Side-chain swaps in a minibinder against a Ruminiclostridium acyl carrier-related protein

Target, the peptide maturation system acyl carrier-related protein from Ruminiclostridium: MDNLVSDNIKEGLLNIFNQRFNIDFTKWDKDYYTKNLLGEDIQLSARDLLYIYFDVKSQFNITIPQEEIANGKFSTFGGIFEIVLSQIKLRKIS

Starting binder, a 64-residue minibinder: SLAWLKAFALSFTDPDDVRDFREAVRDNLPHVARHFEALASEAGYREFMEFAQDRIDELEAEQA

A model of the two together, with the target as the first chain:
Amino acid sequence: MDNLVSDNIKEGLLNIFNQRFNIDFTKWDKDYYTKNLLGEDIQLSARDLLYIYFDVKSQFNITIPQEEIANGKFSTFGGIFEIVLSQIKLRKIS
Amino acid sequence: SLAWLKAFALSFTDPDDVRDFREAVRDNLPHVARHFEALASEAGYREFMEFAQDRIDELEAEQA
Repeated sequence: MDNLVSDNIKEGLLNIFNQRFNIDFTKWDKDYYTKNLLGEDIQLSARDLLYIYFDVKSQFNITIPQEEIANGKFSTFGGIFEIVLSQIKLRKIS
Repeated sequence: SLAWLKAFALSFTDPDDVRDFREAVRDNLPHVARHFEALASEAGYREFMEFAQDRIDELEAEQA
């Protein structure tokens, strides 16, 4: 169950970055999960994060908690993945 | 409520990122206001823009 869900989330997120920004993280080293999306390696903008926010909410039909944003989790691929996974798990428990 | 937008603005540590985020909200206002109804009012829009400017000023003062 968790492996299938995790794979689906990862694939959905990869598709968002590919479709919006023509970024294919599958060609990157494994550490793209922890790279700052606004940093020198990826160089997205704050504007791009706003678009990603809307896409993630729509794609996965979740809410994104304000606390996760304030803590900076939305600034890395891995952080966004953790947000989506936790919200999907909460939805399944309810 | 503007709390989510304010939380996002607070998450940036570079004043230029806050400027870019503020401009993105302004430039896409109809779409953003659909998700955050407070921005549909003139008062709510002004409140967010002032908050973002205050954050920019704070970060620039820290870098001075």

The site on the target is mostly helical. L38, A46, L49, L50, Y53, F54, I69, A70 and F74 supply nonpolar surface, while S45, R47, Y51 and Q66 offer polar groups. In the starting binder, W4, A7 and F8 of helix 1 and F12 of the following loop rest on largely nonpolar patches. Helix 2 makes polar contacts through D20, D27 and N28, and binder H31, V32, H35 and F36 gather around target F54. All structures and binding effects described here are computed, not measured.

1. The first swap is A7->G, and predicted binding holds. In helix 1, the alanine methyl rests against target Q66 and A70, whereas glycine only grazes I69 and A70. Binder F8 also loses its contact with target L49, and binder D20 its hydrogen bond to the target A46 backbone. These losses appear affordable, and the starting design remains the running best.

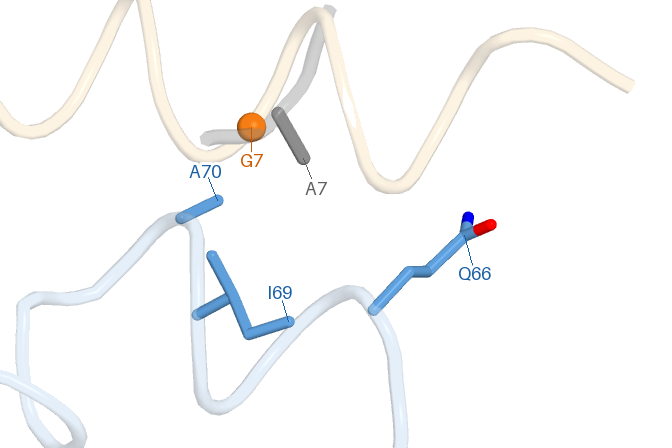
Binder A7->G beside target Q66, I69 and A70, with the old side chain in gray, the new one in orange and target residues in blue. Dashes in these pictures mark polar contacts in a single prediction; the description keeps to bonds found in a majority of the models.

2. With D17->K, the binder's modelled hold on the target is essentially unchanged. The aspartate in helix 2 only brushes target L38 and A46, while the longer lysine packs against L38. Binder D20 meanwhile loses its hydrogen bonds to target S45 and the backbone of A46 and R47. The gain and losses may offset each other, and the swap is not kept.

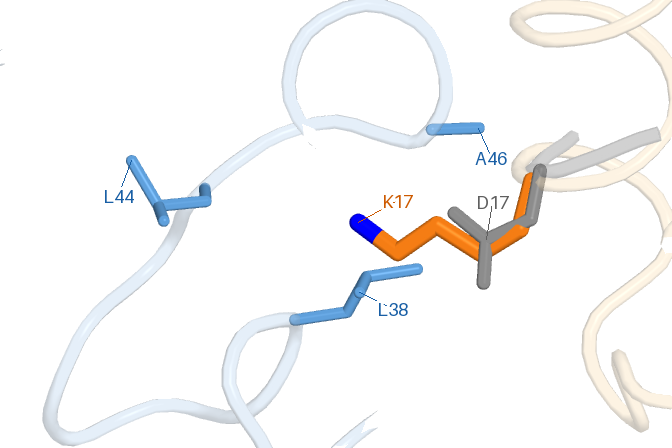
Binder D17->K with target L38, L44 and A46.

3. For D17->N, the predicted direction of binding is level. Asparagine keeps the shape of aspartate without its charge, and sits just within reach of target L38, S45 and A46. Since negative, positive and neutral side chains fare alike, charge seems to matter little here. D17 stays.

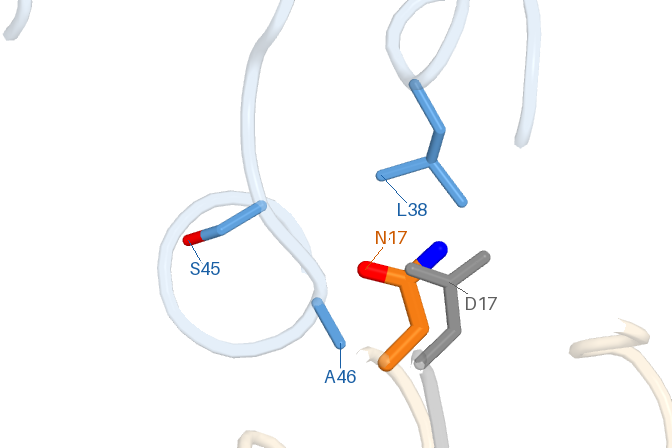
Binder D17->N with target L38, S45 and A46.

4. The H31->I mutant is assessed next, and its computed binding is on par with that of the running best. Histidine in helix 2 lays its ring against target F54, which the branched isoleucine hardly reaches. This particular contact seems to contribute little, and H31 is retained.

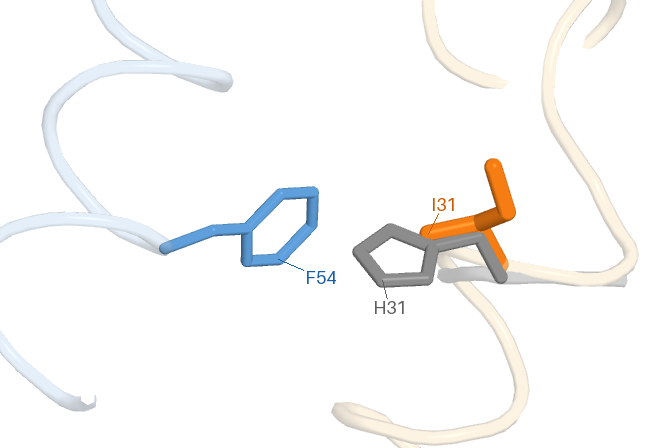
Binder H31->I beside target F54.

5. Taken alone, the F8->V mutant is predicted to bind less tightly than the running best. Phenylalanine reaches from helix 1 to target L49 and I69, but valine keeps only I69. Binder A7 also leaves target A70, and binder D20 loses its bond to target S45. Mutant 1 sheds the L49 contact without penalty, so the likelier cause is the overall loss of nonpolar bulk. F8 stays.

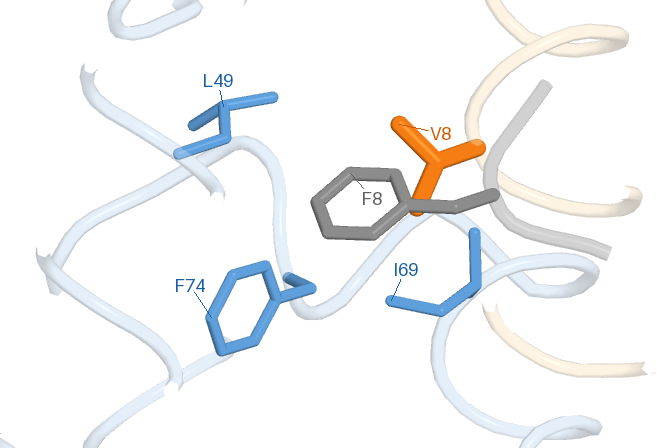
Binder F8->V with target L49, I69 and F74.

6. Here the swap is A3->S, and predicted binding holds steady. Both side chains sit in helix 1 at the fringe of target Q66, and the new hydroxyl finds no hydrogen bond on the target. Binder W4 comes away from target I69 at no evident cost. The swap is set aside.

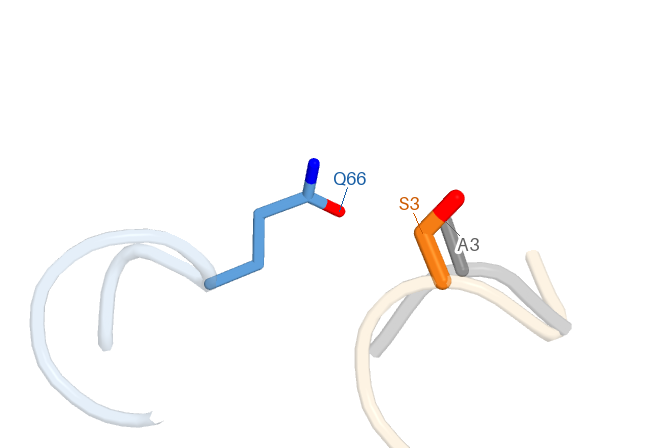
Binder A3->S beside target Q66.

7. With E23->M, the computed grip on the target stays about the same. Glutamate and methionine each only skim target R47 from helix 2, which may be why removing the charge matters so little. Binder W4 gains contact with target P65, while binder F8 leaves target L49 and binder D20 loses its bonds to target S45 and the A46 backbone. The running best is unchanged.

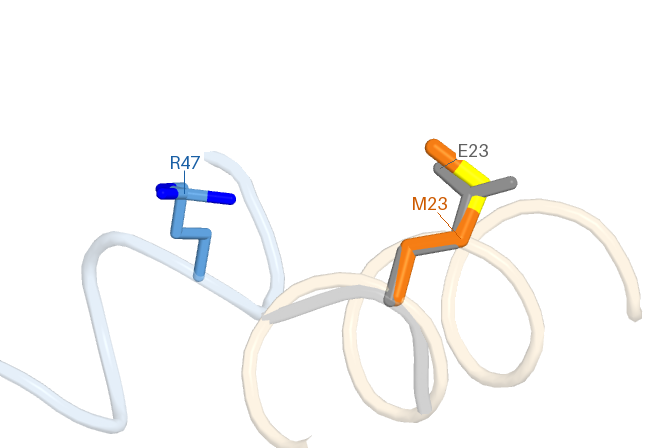
Binder E23->M beside target R47.

8. For A24->L, the predicted direction of binding is sharply downward. The small alanine in helix 2 fits against target R47. With leucine the binder cannot be placed reliably, so there are no new contacts to read. One plausible inference is that the helix lies too close to the target here to admit a larger side chain. A24 stays.

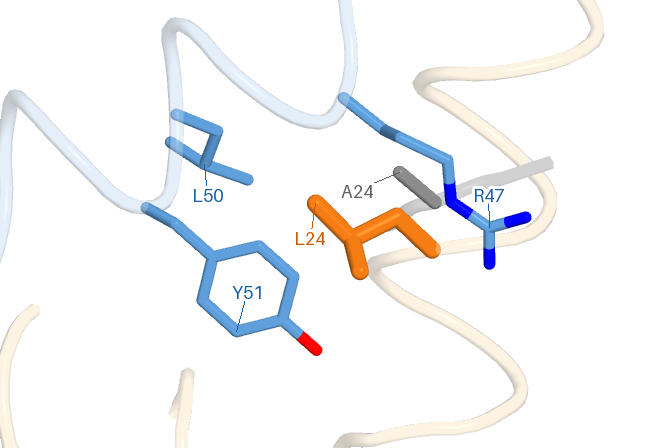
Binder A24->L with target R47, L50 and Y51.

9. The mutant under assessment is A3->L, and its expected binding matches that of the running best. Leucine extends from helix 1 to pack against target Q66, which alanine scarcely meets. Binder D20 loses its bond to target S45, and binder V32 its contact with target F54. Small, polar and bulky residues all fare alike at this apparent edge position, and A3 is retained.

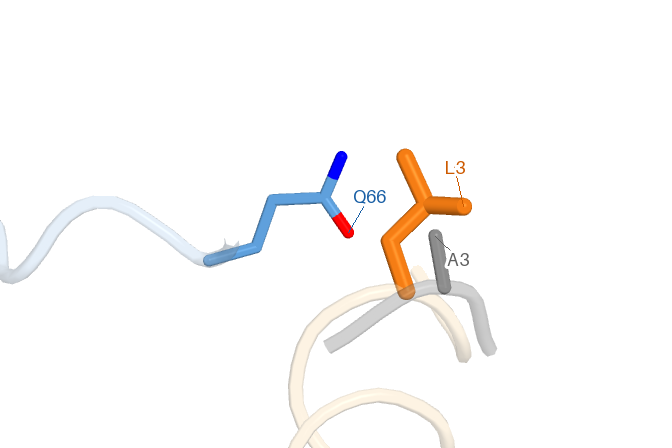
Binder A3->L beside target Q66.

10. On its own, the F12->I mutant is predicted to bind far less tightly than the running best. From the loop after helix 1, phenylalanine spans target L38, A46 and L49. The isoleucine mutant yields no trustworthy arrangement of the complex. Isoleucine is also hydrophobic, so the reach and flat shape of the ring probably matter. F12 stays.

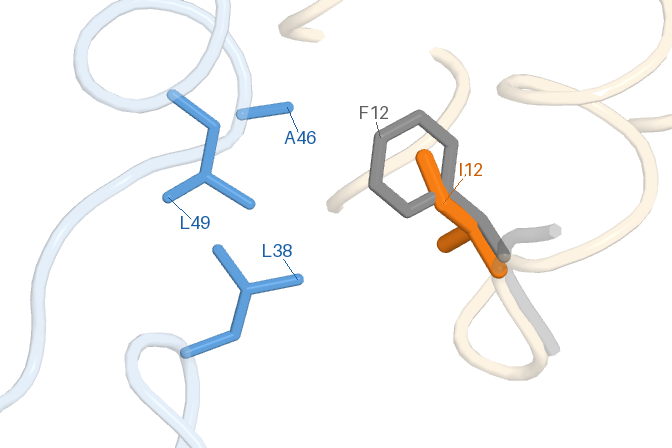
Binder F12->I with target L38, A46 and L49.

11. This entry concerns H31->W, and modelled binding holds. The larger indole keeps histidine's contact with target F54 and extends to target Y51, while binder D20 loses its bond to target S45. Added packing from this part of helix 2 brings no clear benefit, just as reduced packing in mutant 4 brings no clear cost. The swap is not carried forward.

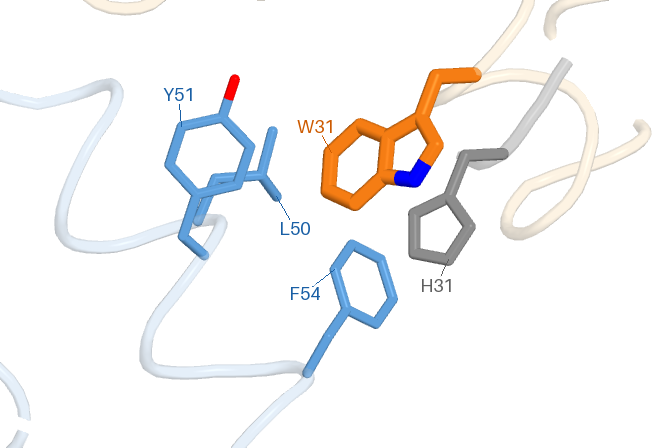
Binder H31->W with target L50, Y51 and F54.

12. With H35->M, the predicted hold on the target neither tightens nor loosens appreciably. Methionine lies against target F54 from late in helix 2, as histidine does, and the other contacts persist. A flexible nonpolar chain can apparently stand in for the ring. The running best keeps H35.

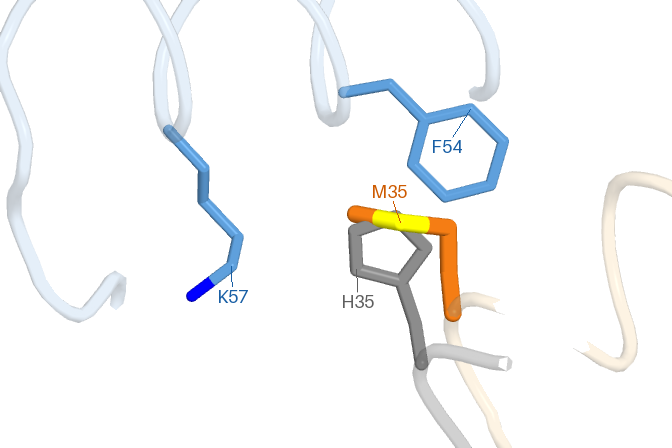
Binder H35->M with target F54 and K57.

13. For V32->F, the computed direction of binding is downward. Valine in helix 2 sits against target F54, and the mutant complex is too uncertain for its contacts to be interpreted. Mutant 9 loses the same contact harmlessly, so crowding by the larger ring is a more plausible explanation than lost packing. V32 stays.

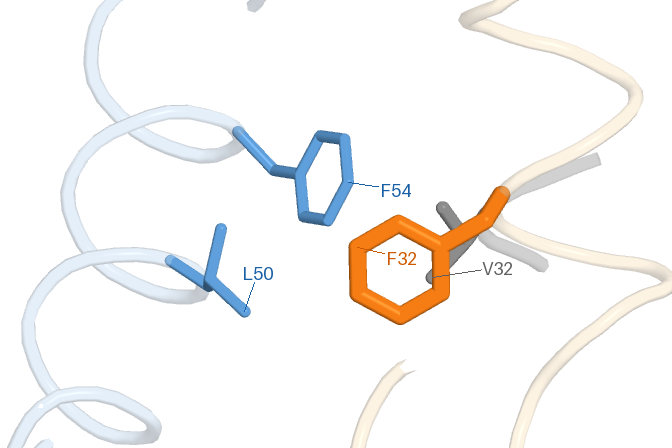
Binder V32->F with target L50 and F54.

14. Next comes the F12->M mutant, whose predicted binding is weaker than that of the running best. From the loop, methionine still meets target A46 but gives up L38 and L49, and binder D20 loses its bond to target S45. The penalty is smaller than with isoleucine, perhaps because an unbranched chain adapts more easily, yet neither replaces the ring. F12 is retained.

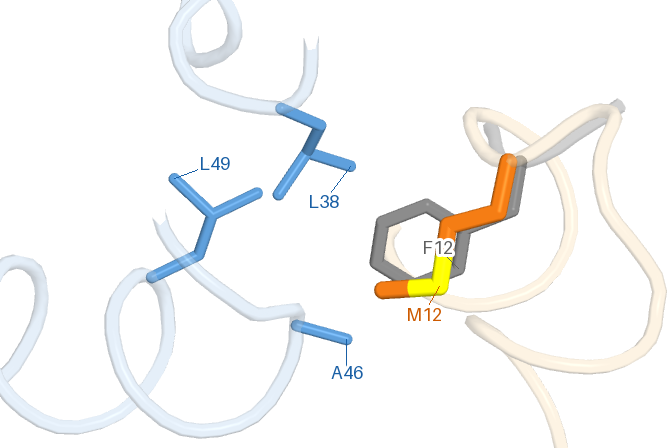
Binder F12->M with target L38, A46 and L49.

15. Taken alone, the N28->D mutant is predicted to bind far more tightly than the running best. Asparagine in helix 2 both hydrogen-bonds to target Y51 and packs against it, while aspartate keeps just the hydrogen bond. Binder W4 also leaves target I69, and binder V32 leaves target F54, so the contacts alone do not explain the gain. A carboxylate may accept a stronger bond from the tyrosine hydroxyl, and its charge may suit nearby target R47. This mutant becomes the running best.

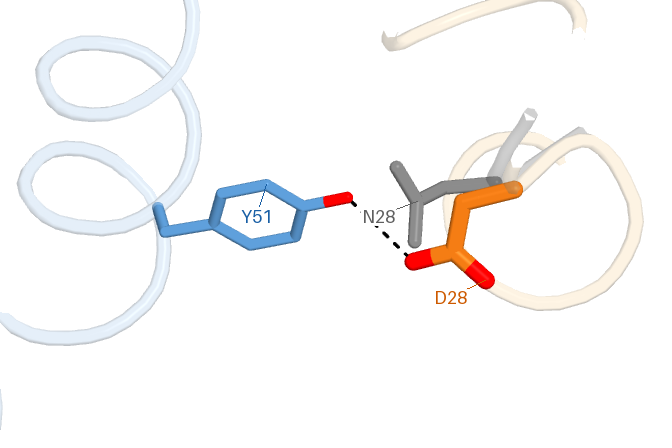
Binder N28->D beside target Y51.

16. The swap E23->D is made with D28 in place, and predicted binding improves. Like glutamate, the shorter aspartate makes only glancing contact with target R47. The changes lie elsewhere on helix 2: binder D17 now packs against target A46 and binder D20 against target R47, while binder D27 loses its salt bridge to R47. Methionine makes little difference at position 23, so a shorter side chain may be what lets this stretch settle against the target. D23 joins the running best.

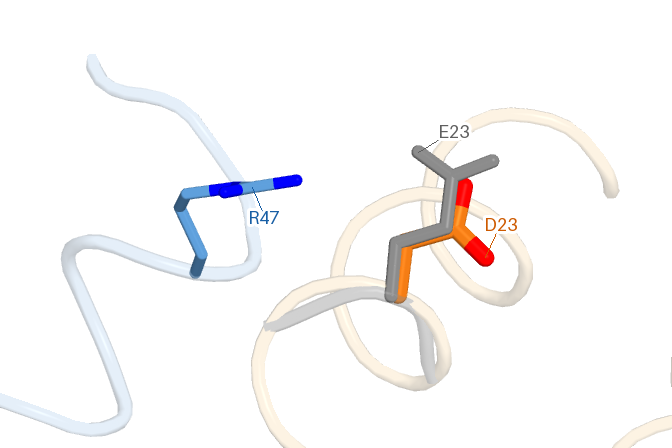
Binder E23->D beside target R47.

17. With W4->I added to D23 and D28, the modelled hold on the target tightens. In the running best, tryptophan in helix 1 lies against target Y53 and Q66 and hydrogen-bonds to the backbone of target I64. Isoleucine gives up that bond, keeps Y53 and Q66, and adds I69. Binder D20 also gains a hydrogen bond from its own backbone to target R47. The compact side chain may seat helix 1 more snugly, and the swap is kept.

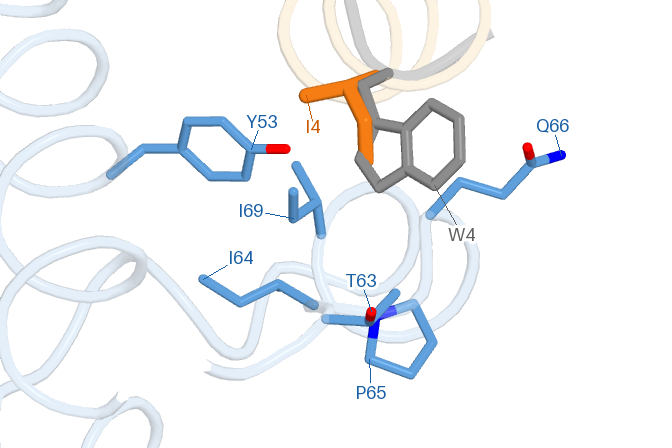
Binder W4->I with target Y53, T63, I64, P65, Q66 and I69.

The best design overall carries W4->I, E23->D and N28->D. It is predicted to bind far better than the start, and its interface is modelled with confidence.

Final binder: SLAILKAFALSFTDPDDVRDFRDAVRDDLPHVARHFEALASEAGYREFMEFAQDRIDELEAEQA

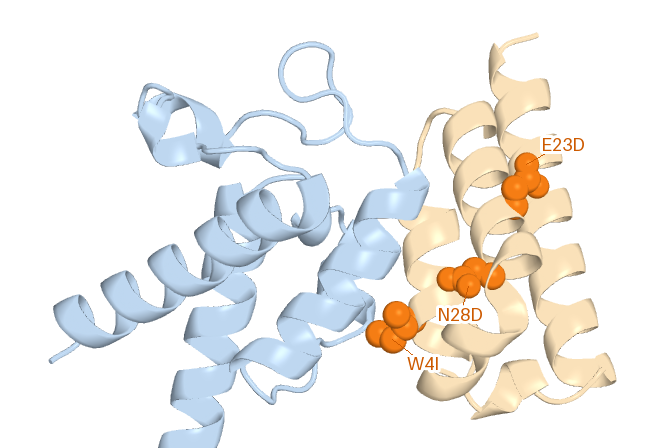
The whole final complex, with the target in pale blue, the binder in pale orange and the side chains that differ from the start as orange spheres.

Against this target, the predictions favor well-fitted nonpolar side chains on helix 1 and its loop. In the final design, binder F8 contacts target L49, Y53, I69 and F74, and binder F12 covers target L38, A46 and L49. Phenylalanine does better than each replacement tried at those positions. Binder position 4, facing target Y53, Q66 and I69, does better with isoleucine than with bulky tryptophan.

Along helix 2, the predictions favor short acidic side chains near target R47 and Y51. Binder D28, bonded to target Y51, gives the largest computed gain, and D23 adds to it in that background. Binder D20 bonds to the backbone of target A46 and R47 and forms a salt bridge with R47, although no swap tests it directly. Also untested are binder F21, against target A46 and L50, and binder F36, against target Y53 and F54.

Binder positions 3, 7, 17, 31 and 35 tolerate the swaps tried, with no clear predicted gain. The predictions favor keeping a small residue at binder position 24 and a compact one at 32. The changes to avoid are enlarging these to leucine and phenylalanine, respectively, and giving up the aromatic ring at binder position 8 or 12.